# Editing a helical minibinder against a Spirodela gag domain

The binder covers a mostly helical surface of the retrotransposon gag domain-containing protein from Spirodela intermedia. Isoleucine, methionine, valine and leucine side chains form a hydrophobic patch there, bordered by amides and charged residues. The binder is a 64-residue miniprotein with two helices joined by a loop. All structures and binding effects described here are computed, not measured.

Target sequence: MAMKNYYIPNSFQRASNIRVPLAPNVKFEINPGIFQILPNFHGLPLEEPHQHLEKFHMVCDLVNLPHVTPEIIKMKLFPHTLRDKASHWLSTLDRELTSWKDVEQAFLRKFYPLGKTQNMRKYI

Starting binder: SDEDAKSLDNALEYLQSLIKRLPKLIENLKKGGGNDPEVIKQIKKMIKKLRKYYKKFLKKLKQQ

Folding the sequences together gives this model.
């Protein structure tokens, strides 16, 4: 009997351009509490993408699955943190993202240079 | 290091919010009758980890 936790969204791969190589015999069963506490990022100008990633990493550190690396955990969970414009951005990418570095870099490239960062004016 | 203090404050607020929400999730699972013992056990482990992170970040903030 495959006792996959049916709270694990088996359709993750279909809903995002993040490709995660996971061996067929490795269970990816996520506690539903994780999905309820994941941070949300909508792509709004006032949302700071580095703070989002920091919160995301904290939640991912709570996940410990046998034979699953932290990289795979991040890649599987990250699409669930995205809403509205950010979710649309991921779904409309014209290429697959195949590593956590690829995901992080693409995310920051899209949302960090929105001209709303205050790094120049914070020191007045 | 004012930016470091702001970052630590944001992390502490977030950790505190998580520490509050997870015990309520356990209570709701028990009321709903869908209280898988393994799910509840995992949530309790998550609360333990979050409290350790909170202490660690609070200590760092006080060293600022």
């Amino acid at each position: 009997m495959a006792m996959k936790n049916y709270y694990i969204p088996n359709s993750f791969q279909r809903a995002s351009n993040i490709r995660v190589p996971l061996a067929p015999n490795v269970k990816f069963e996520i506690n539903p509490g994780i999905f309820q506490i994941l941070p949300n990022f909508h792509g709004l100008p006032l949302e700071e993408p580095h703070q989002h990633l920091e919160k995301f990493h904290m939640v991912c550190d709570l996940v410990n699955l046998p034979h699953v690396t932290p990289e795979i955990i991040k890649m599987k969970l990250f699409p669930h943190t995205l809403r509205d414009k950010a979710s649309h951005w991921l779904s409309t990418l014209d290429r697959e993202l195949t590593s956590w570095k690829d995901v992080e870099q693409a995310f920051l490239r899209k949302f960090y240079p929105l001209g709303k960062t205050q790094n120049m004016r914070k020191y007045i | 290091s004012d930016e470091d203090a702001k970052s630590l404050d944001n992390a502490l607020e977030y950790l505190q919010s998580l520490i509050k929400r997870l015990p309520k999730l356990i209570e709701n699972l028990k009321k709903g009758g869908g209280n898988d013992p393994e799910v509840i056990k995992q949530i309790k482990k998550m609360i333990k980890k979050l409290r350790k992170y909170y202490k660690k970040f609070l200590k760092k903030l006080k060293q600022q």

In the starting model, binder helix 1 runs past target M58, I37 and Q36, while helix 2 reaches from target N31 and P32 to D61 and L62. Each variant is built on, and compared with, the reference: the best design up to that point.

## 1. Y53E

Upon the Y53E edit, the complex is predicted to form far less readily. Binder Y53, on helix 2, rests against target D61, whereas the variant cannot be placed reliably on the target. Glutamate removes a broad aromatic surface and would bring a negative charge next to an aspartate, either of which could explain the loss. The starting design remains the reference.

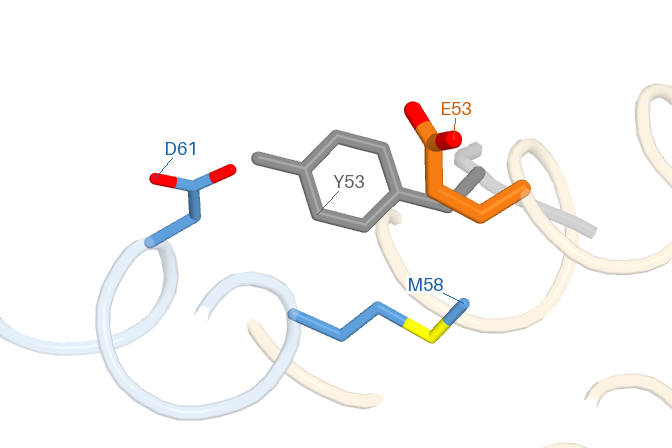
Y53E beside target M58 and D61, with the old side chain in gray, the new one in orange and target residues in blue. Only one of the repeated predictions is pictured each time, with dashes for its possible hydrogen bonds; the text goes by what most predictions agree on, which may be fewer bonds.

## 2. V39T

Under V39T, predicted binding is worse. Binder V39, early in helix 2, lies against target P32 and hydrogen-bonds through its backbone to target N31. With threonine, the binding position becomes uncertain. The two side chains have nearly the same shape, so the likely problem is a hydroxyl replacing a methyl near the nonpolar proline ring. V39 stays.

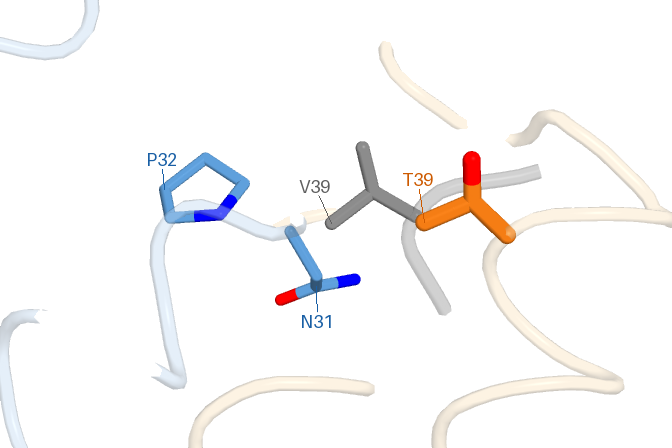
V39T with target N31 and P32.

## 3. L15M+L25P

L15M+L25P is likely a setback. On helix 1, M15 keeps the leucine's contact with target M58, while position 25 moves from target Q36 to G33. Across on helix 2, Y53 loses target D61 and F57 loses target M58. Proline cannot donate a helical backbone hydrogen bond and may disturb how the binder sits, although its effect is not separated from that of L15M. Neither edit is kept.

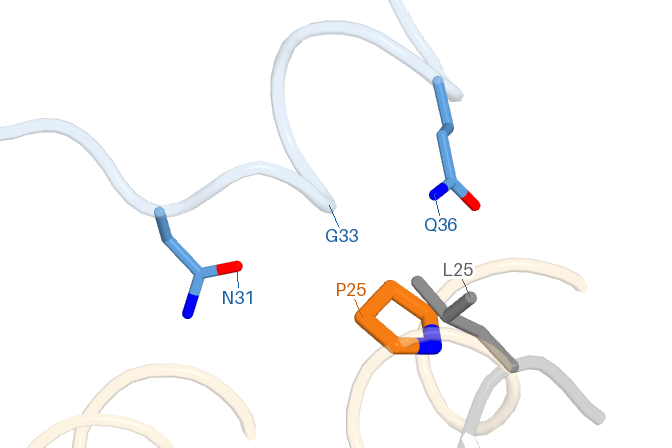
L25P near target N31, G33 and Q36.

## 4. L22Q

Once L22Q is introduced, the modelled interaction weakens sharply. Binder L22 joins L18 on helix 1 in covering target I37, and the glutamine variant has no dependable placement. An isoleucine side chain offers an amide nothing to hydrogen-bond with, so this spot probably needs a nonpolar partner. The reference is unchanged.

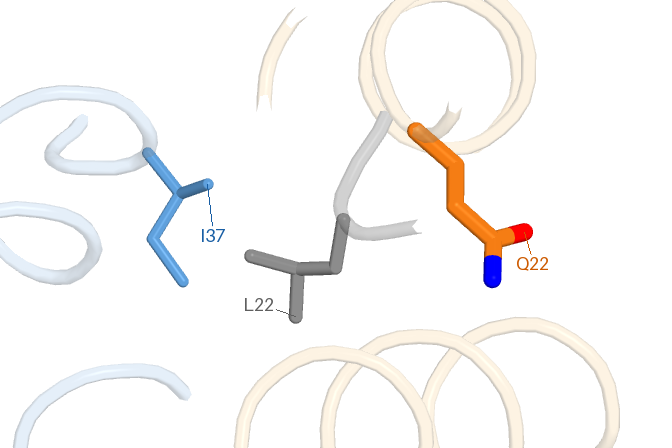
L22Q next to target I37.

## 5. Y14F

If we introduce Y14F, we see tighter predicted binding. Binder Y14, on helix 1, hydrogen-bonds to the backbone of target I37 and touches target K55, M58 and V59. F14 gives up that bond and the M58 contact, retains K55 and V59, and reaches target P39.

Without its hydroxyl, the ring may settle better among the proline, the valine and the lysine's hydrocarbon stem. A hydrogen bond at an interface does not always repay the cost of taking a polar group out of water. This variant becomes the reference.

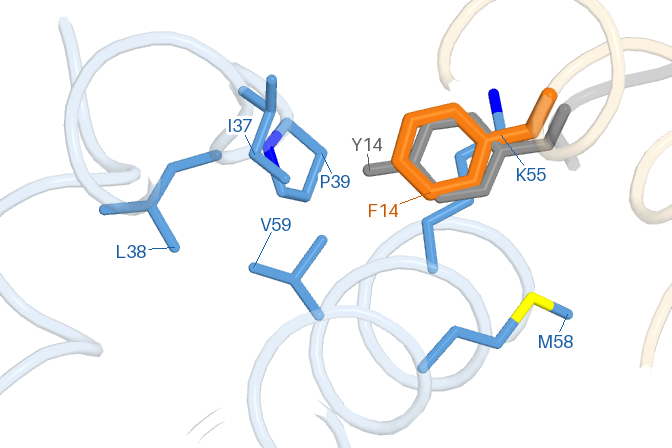
Y14F among target I37, L38, P39, K55, M58 and V59.

## 6. N10L+K49G

Engineered into the reference, N10L+K49G greatly loosens predicted binding. Binder N10, on helix 1, hydrogen-bonds to target Q51. Binder K49, on helix 2, bonds to the backbone of target D61 and leans on L62. The variant yields no trustworthy arrangement of the two proteins. Neither new side chain can form hydrogen bonds, and glycine also tends to destabilize a helix, so both edits may contribute. Both are dropped.

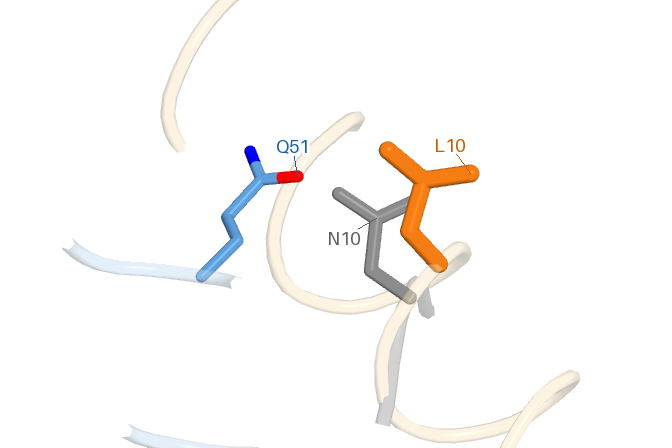
N10L beside target Q51.

## 7. I43D

Upon the I43D edit, the complex is expected to form much less readily. Binder I43, on helix 2, touches target N31, and aspartate turns that contact into a hydrogen bond. Binder A11 and F14 also pick up target M58. However, R21 loses both target I37 and its bond to the Q36 backbone, and L25 loses target G33. A charge at this partly covered position may cost more than the new bond returns. The edit is rejected.

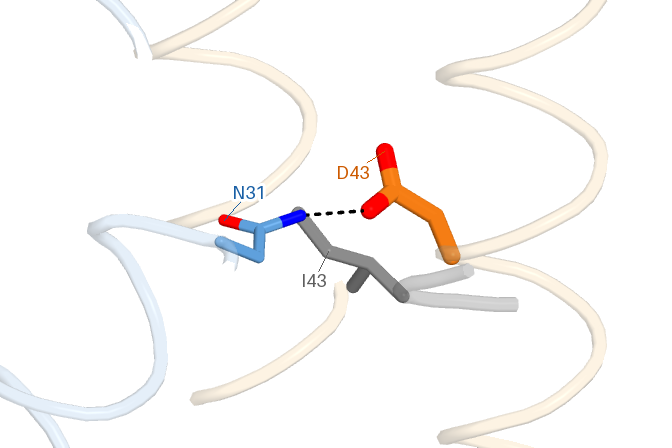
I43D next to target N31.

## 8. E3A+M46Y

Under E3A+M46Y, predicted binding is essentially unaffected. Binder position 3 has no lasting target contact as either residue. On helix 2, Y46 preserves the methionine's contacts with target I34 and L62 and adds N31, while binder N10 loses its hydrogen bond to target Q51. There appears to be room for a ring at 46, but the pair brings no net benefit and is not kept.

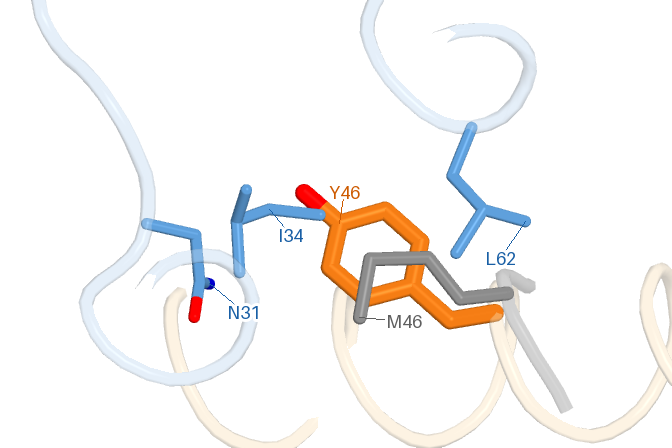
M46Y with target N31, I34 and L62.

## 9. L25I+Q63E

L25I+Q63E is likely an improvement. Binder L25 touches target G33 and Q36, whereas I25 touches only Q36, and F14 gains target M58. Position 63, at the end of helix 2, stays clear of the target before and after. Isoleucine might adjust the seating of helix 1, and glutamate might offset the lysine-rich helix's charge, but the contacts do not settle why the pair helps. Both edits enter the reference.

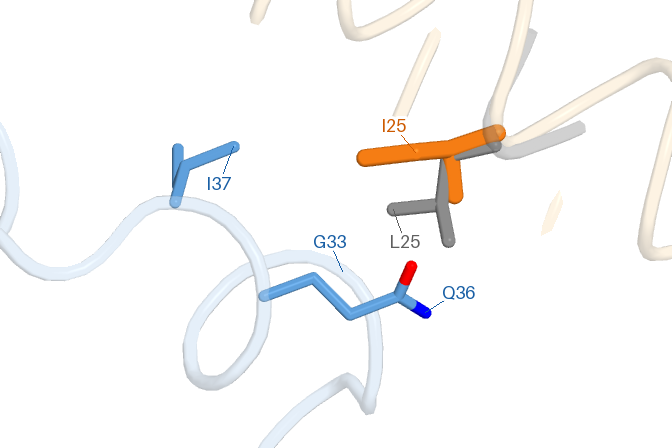
L25I near target G33, Q36 and I37.

## 10. A11M+I43L

Once A11M+I43L is introduced, the predicted interaction strengthens. Binder A11, on helix 1, only grazes target E54 and M58, while the longer M11 lies across E54, K55 and M58. L43 makes fuller contact with target N31 than I43 does in the reference.

Binder N10 gains a hydrogen bond to target K55, and Y53 gains target M58. In exchange, F14 leaves M58, R21 leaves target I37, and K49 loses a salt bridge with target D61. Better filling of space by nonpolar side chains plausibly outweighs these losses, though neither edit can be credited alone. This variant becomes the reference.

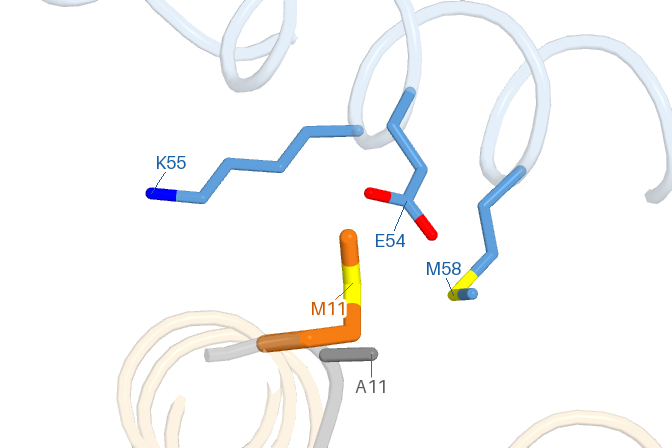
A11M against target E54, K55 and M58.

## 11. D36N+M46Y

If we introduce D36N+M46Y, we see roughly steady predicted binding. Binder position 36 lies in the loop and makes no persistent target contact with either side chain. Y46 again adds target N31 to I34 and L62. As in variant 8, tyrosine seems tolerated without an evident advantage, and the reference stands.

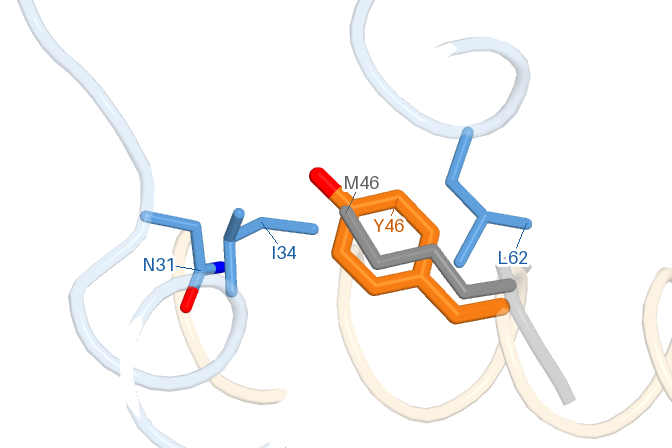
M46Y beside target N31, I34 and L62.

## 12. L18W+V39Q

Engineered into the reference, L18W+V39Q loosens modelled binding by a wide margin. W18 keeps target I37 and extends to Q36, but binder R21 loses its hydrogen bond to the Q36 backbone. Q39 merely brushes target N31, giving up the valine's backbone bond and its contact with P32. Binder K49 regains the salt bridge to target D61, which does not compensate.

Tryptophan may crowd its neighbors, and glutamine, like threonine earlier, may be too polar for position 39. Both edits are discarded.

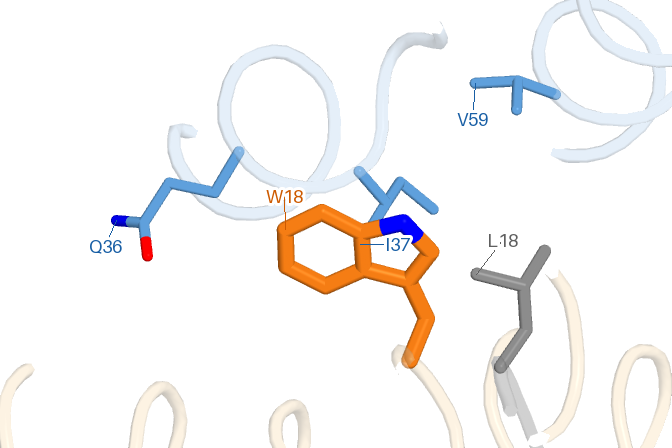
L18W among target Q36, I37 and V59.

## 13. E3M+L50K

Upon the E3M+L50K edits, the complex is predicted to form far less readily. The binder shifts on the target. M3 comes just within reach of target Q51, and position 50, on helix 2, trades target L62 for M58. Binder L22 loses target I37, I25 moves from Q36 to I37, and V39 loses its bond to target N31. Binder N28 and L29 now meet target Q36 and G33, respectively.

Placing a charge against the hydrophobic patch is the more plausible cause, though L50K is not tested alone. The reference is retained.

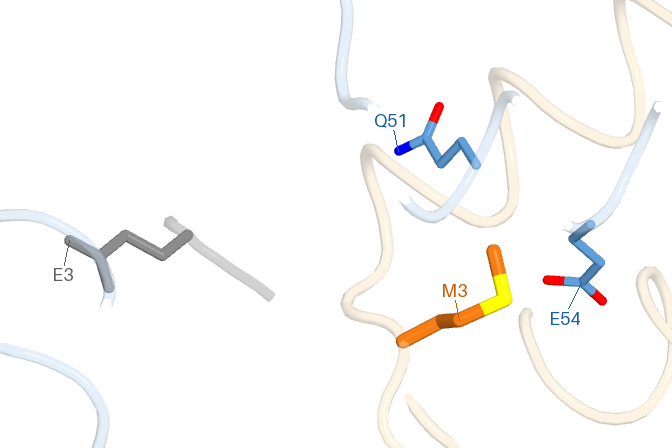
E3M near target Q51 and E54, with the old binder laid onto the new pose.

## 14. L18Y+L50M

Under L18Y+L50M, predicted binding is much worse. In the reference, binder L18 covers target I37 and L50 covers target L62. With both replaced, no convincing binding position emerges. Methionine is still nonpolar, so shape may matter here, and tyrosine may be too bulky at 18, as suspected for tryptophan. The edits' shares are unknown, and neither is adopted.

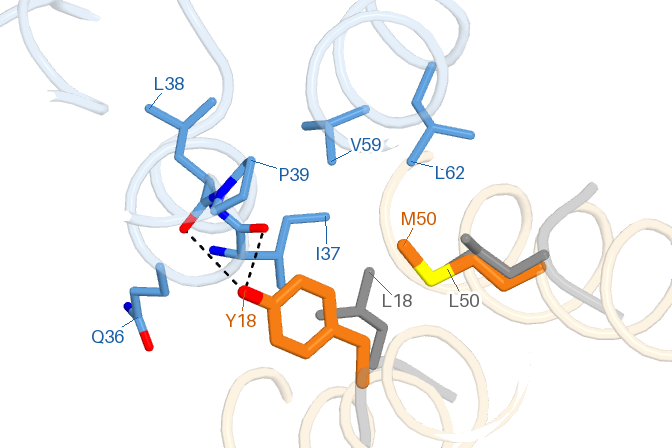
L18Y+L50M with target Q36, I37, L38, P39, V59 and L62.

## 15. N10L+Q42V

N10L+Q42V is likely a setback. L10 still touches target Q51 but cannot keep the asparagine's hydrogen bond to target K55. On helix 2, V42 hardly reaches target N31, to which Q42 is hydrogen-bonded. Binder L43 gains target G33. These border positions seem better served by amides than by hydrocarbons, consistent with variant 6, although each N10L variant carries a second edit. The reference holds.

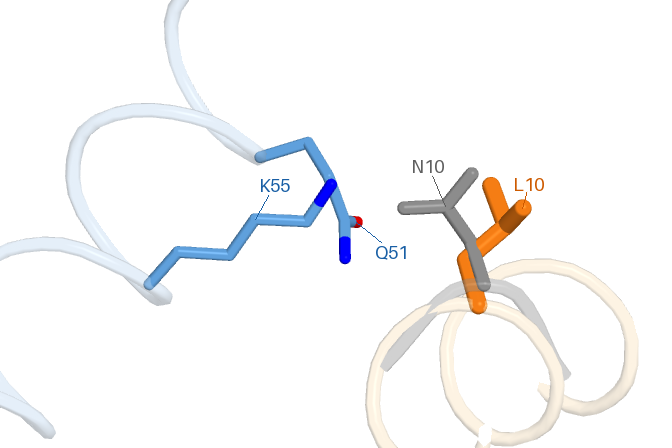
N10L beside target Q51 and K55.

## 16. L18V+L43P

Once L18V+L43P is introduced, the computed interaction weakens. V18 still meets target I37, but P43 loses the leucine's contact with target N31, and the binder shifts. Binder V39 loses N31 and P32, and Q42 loses its bond to N31. New contacts, from binder S7 to target Q51, I25 to G33 and K49 to D61, do not make up the difference.

The losses cluster near position 43, suggesting that proline disrupts the start of helix 2, though the smaller valine may also contribute. The pair is not kept.

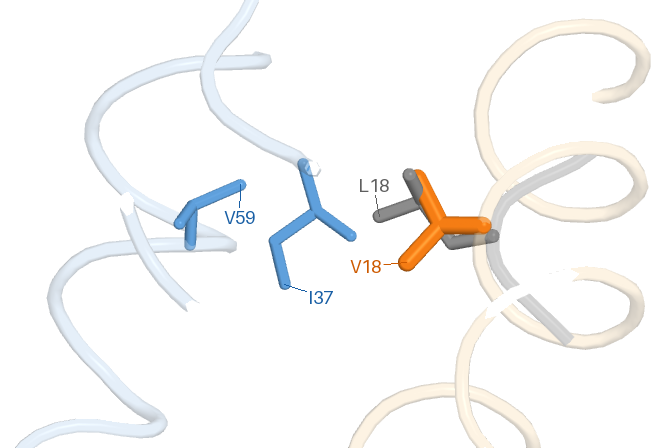
L18V near target I37 and V59.

## The resulting design

The best design is variant 10, which carries A11M+Y14F+L25I+I43L+Q63E. It is predicted to bind far better than the starting design, with a confidently modelled interface.

Final binder: SDEDAKSLDNMLEFLQSLIKRLPKIIENLKKGGGNDPEVIKQLKKMIKKLRKYYKKFLKKLKEQ

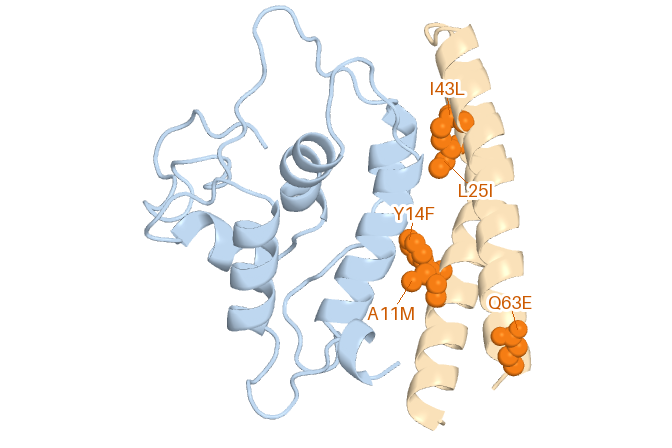
The whole final complex, with the target in pale blue, the binder in pale orange and side chains that differ from the start as orange spheres.

## What this target wants from a binder

The predictions favor nonpolar cover over the target's hydrophobic patch. Binder L18 and L22 meet target I37, and M11, L15, Y53 and F57 surround target M58. Binder M46, K49 and L50 meet target L62, with tyrosine also tolerated at 46. Position 14 does better as phenylalanine than as tyrosine, against target P39, K55 and V59.

At the border, the favored design keeps valine at 39 against target P32, with L43 beside target N31 and I25 beside Q36. Polar side chains supply hydrogen bonds from binder S7 to target Q51, N10 to K55, R21 to the Q36 backbone and Q42 to N31.

Single edits argue against polar replacements at 22 and 39 and acidic ones at 43 and 53. Paired edits caution, less conclusively, against large rings at 18, lysine at 50, loss of the amides at 10 and 42, and proline or glycine within the helices. An added hydrogen bond or salt bridge does not improve predicted binding by itself when the surrounding fit suffers.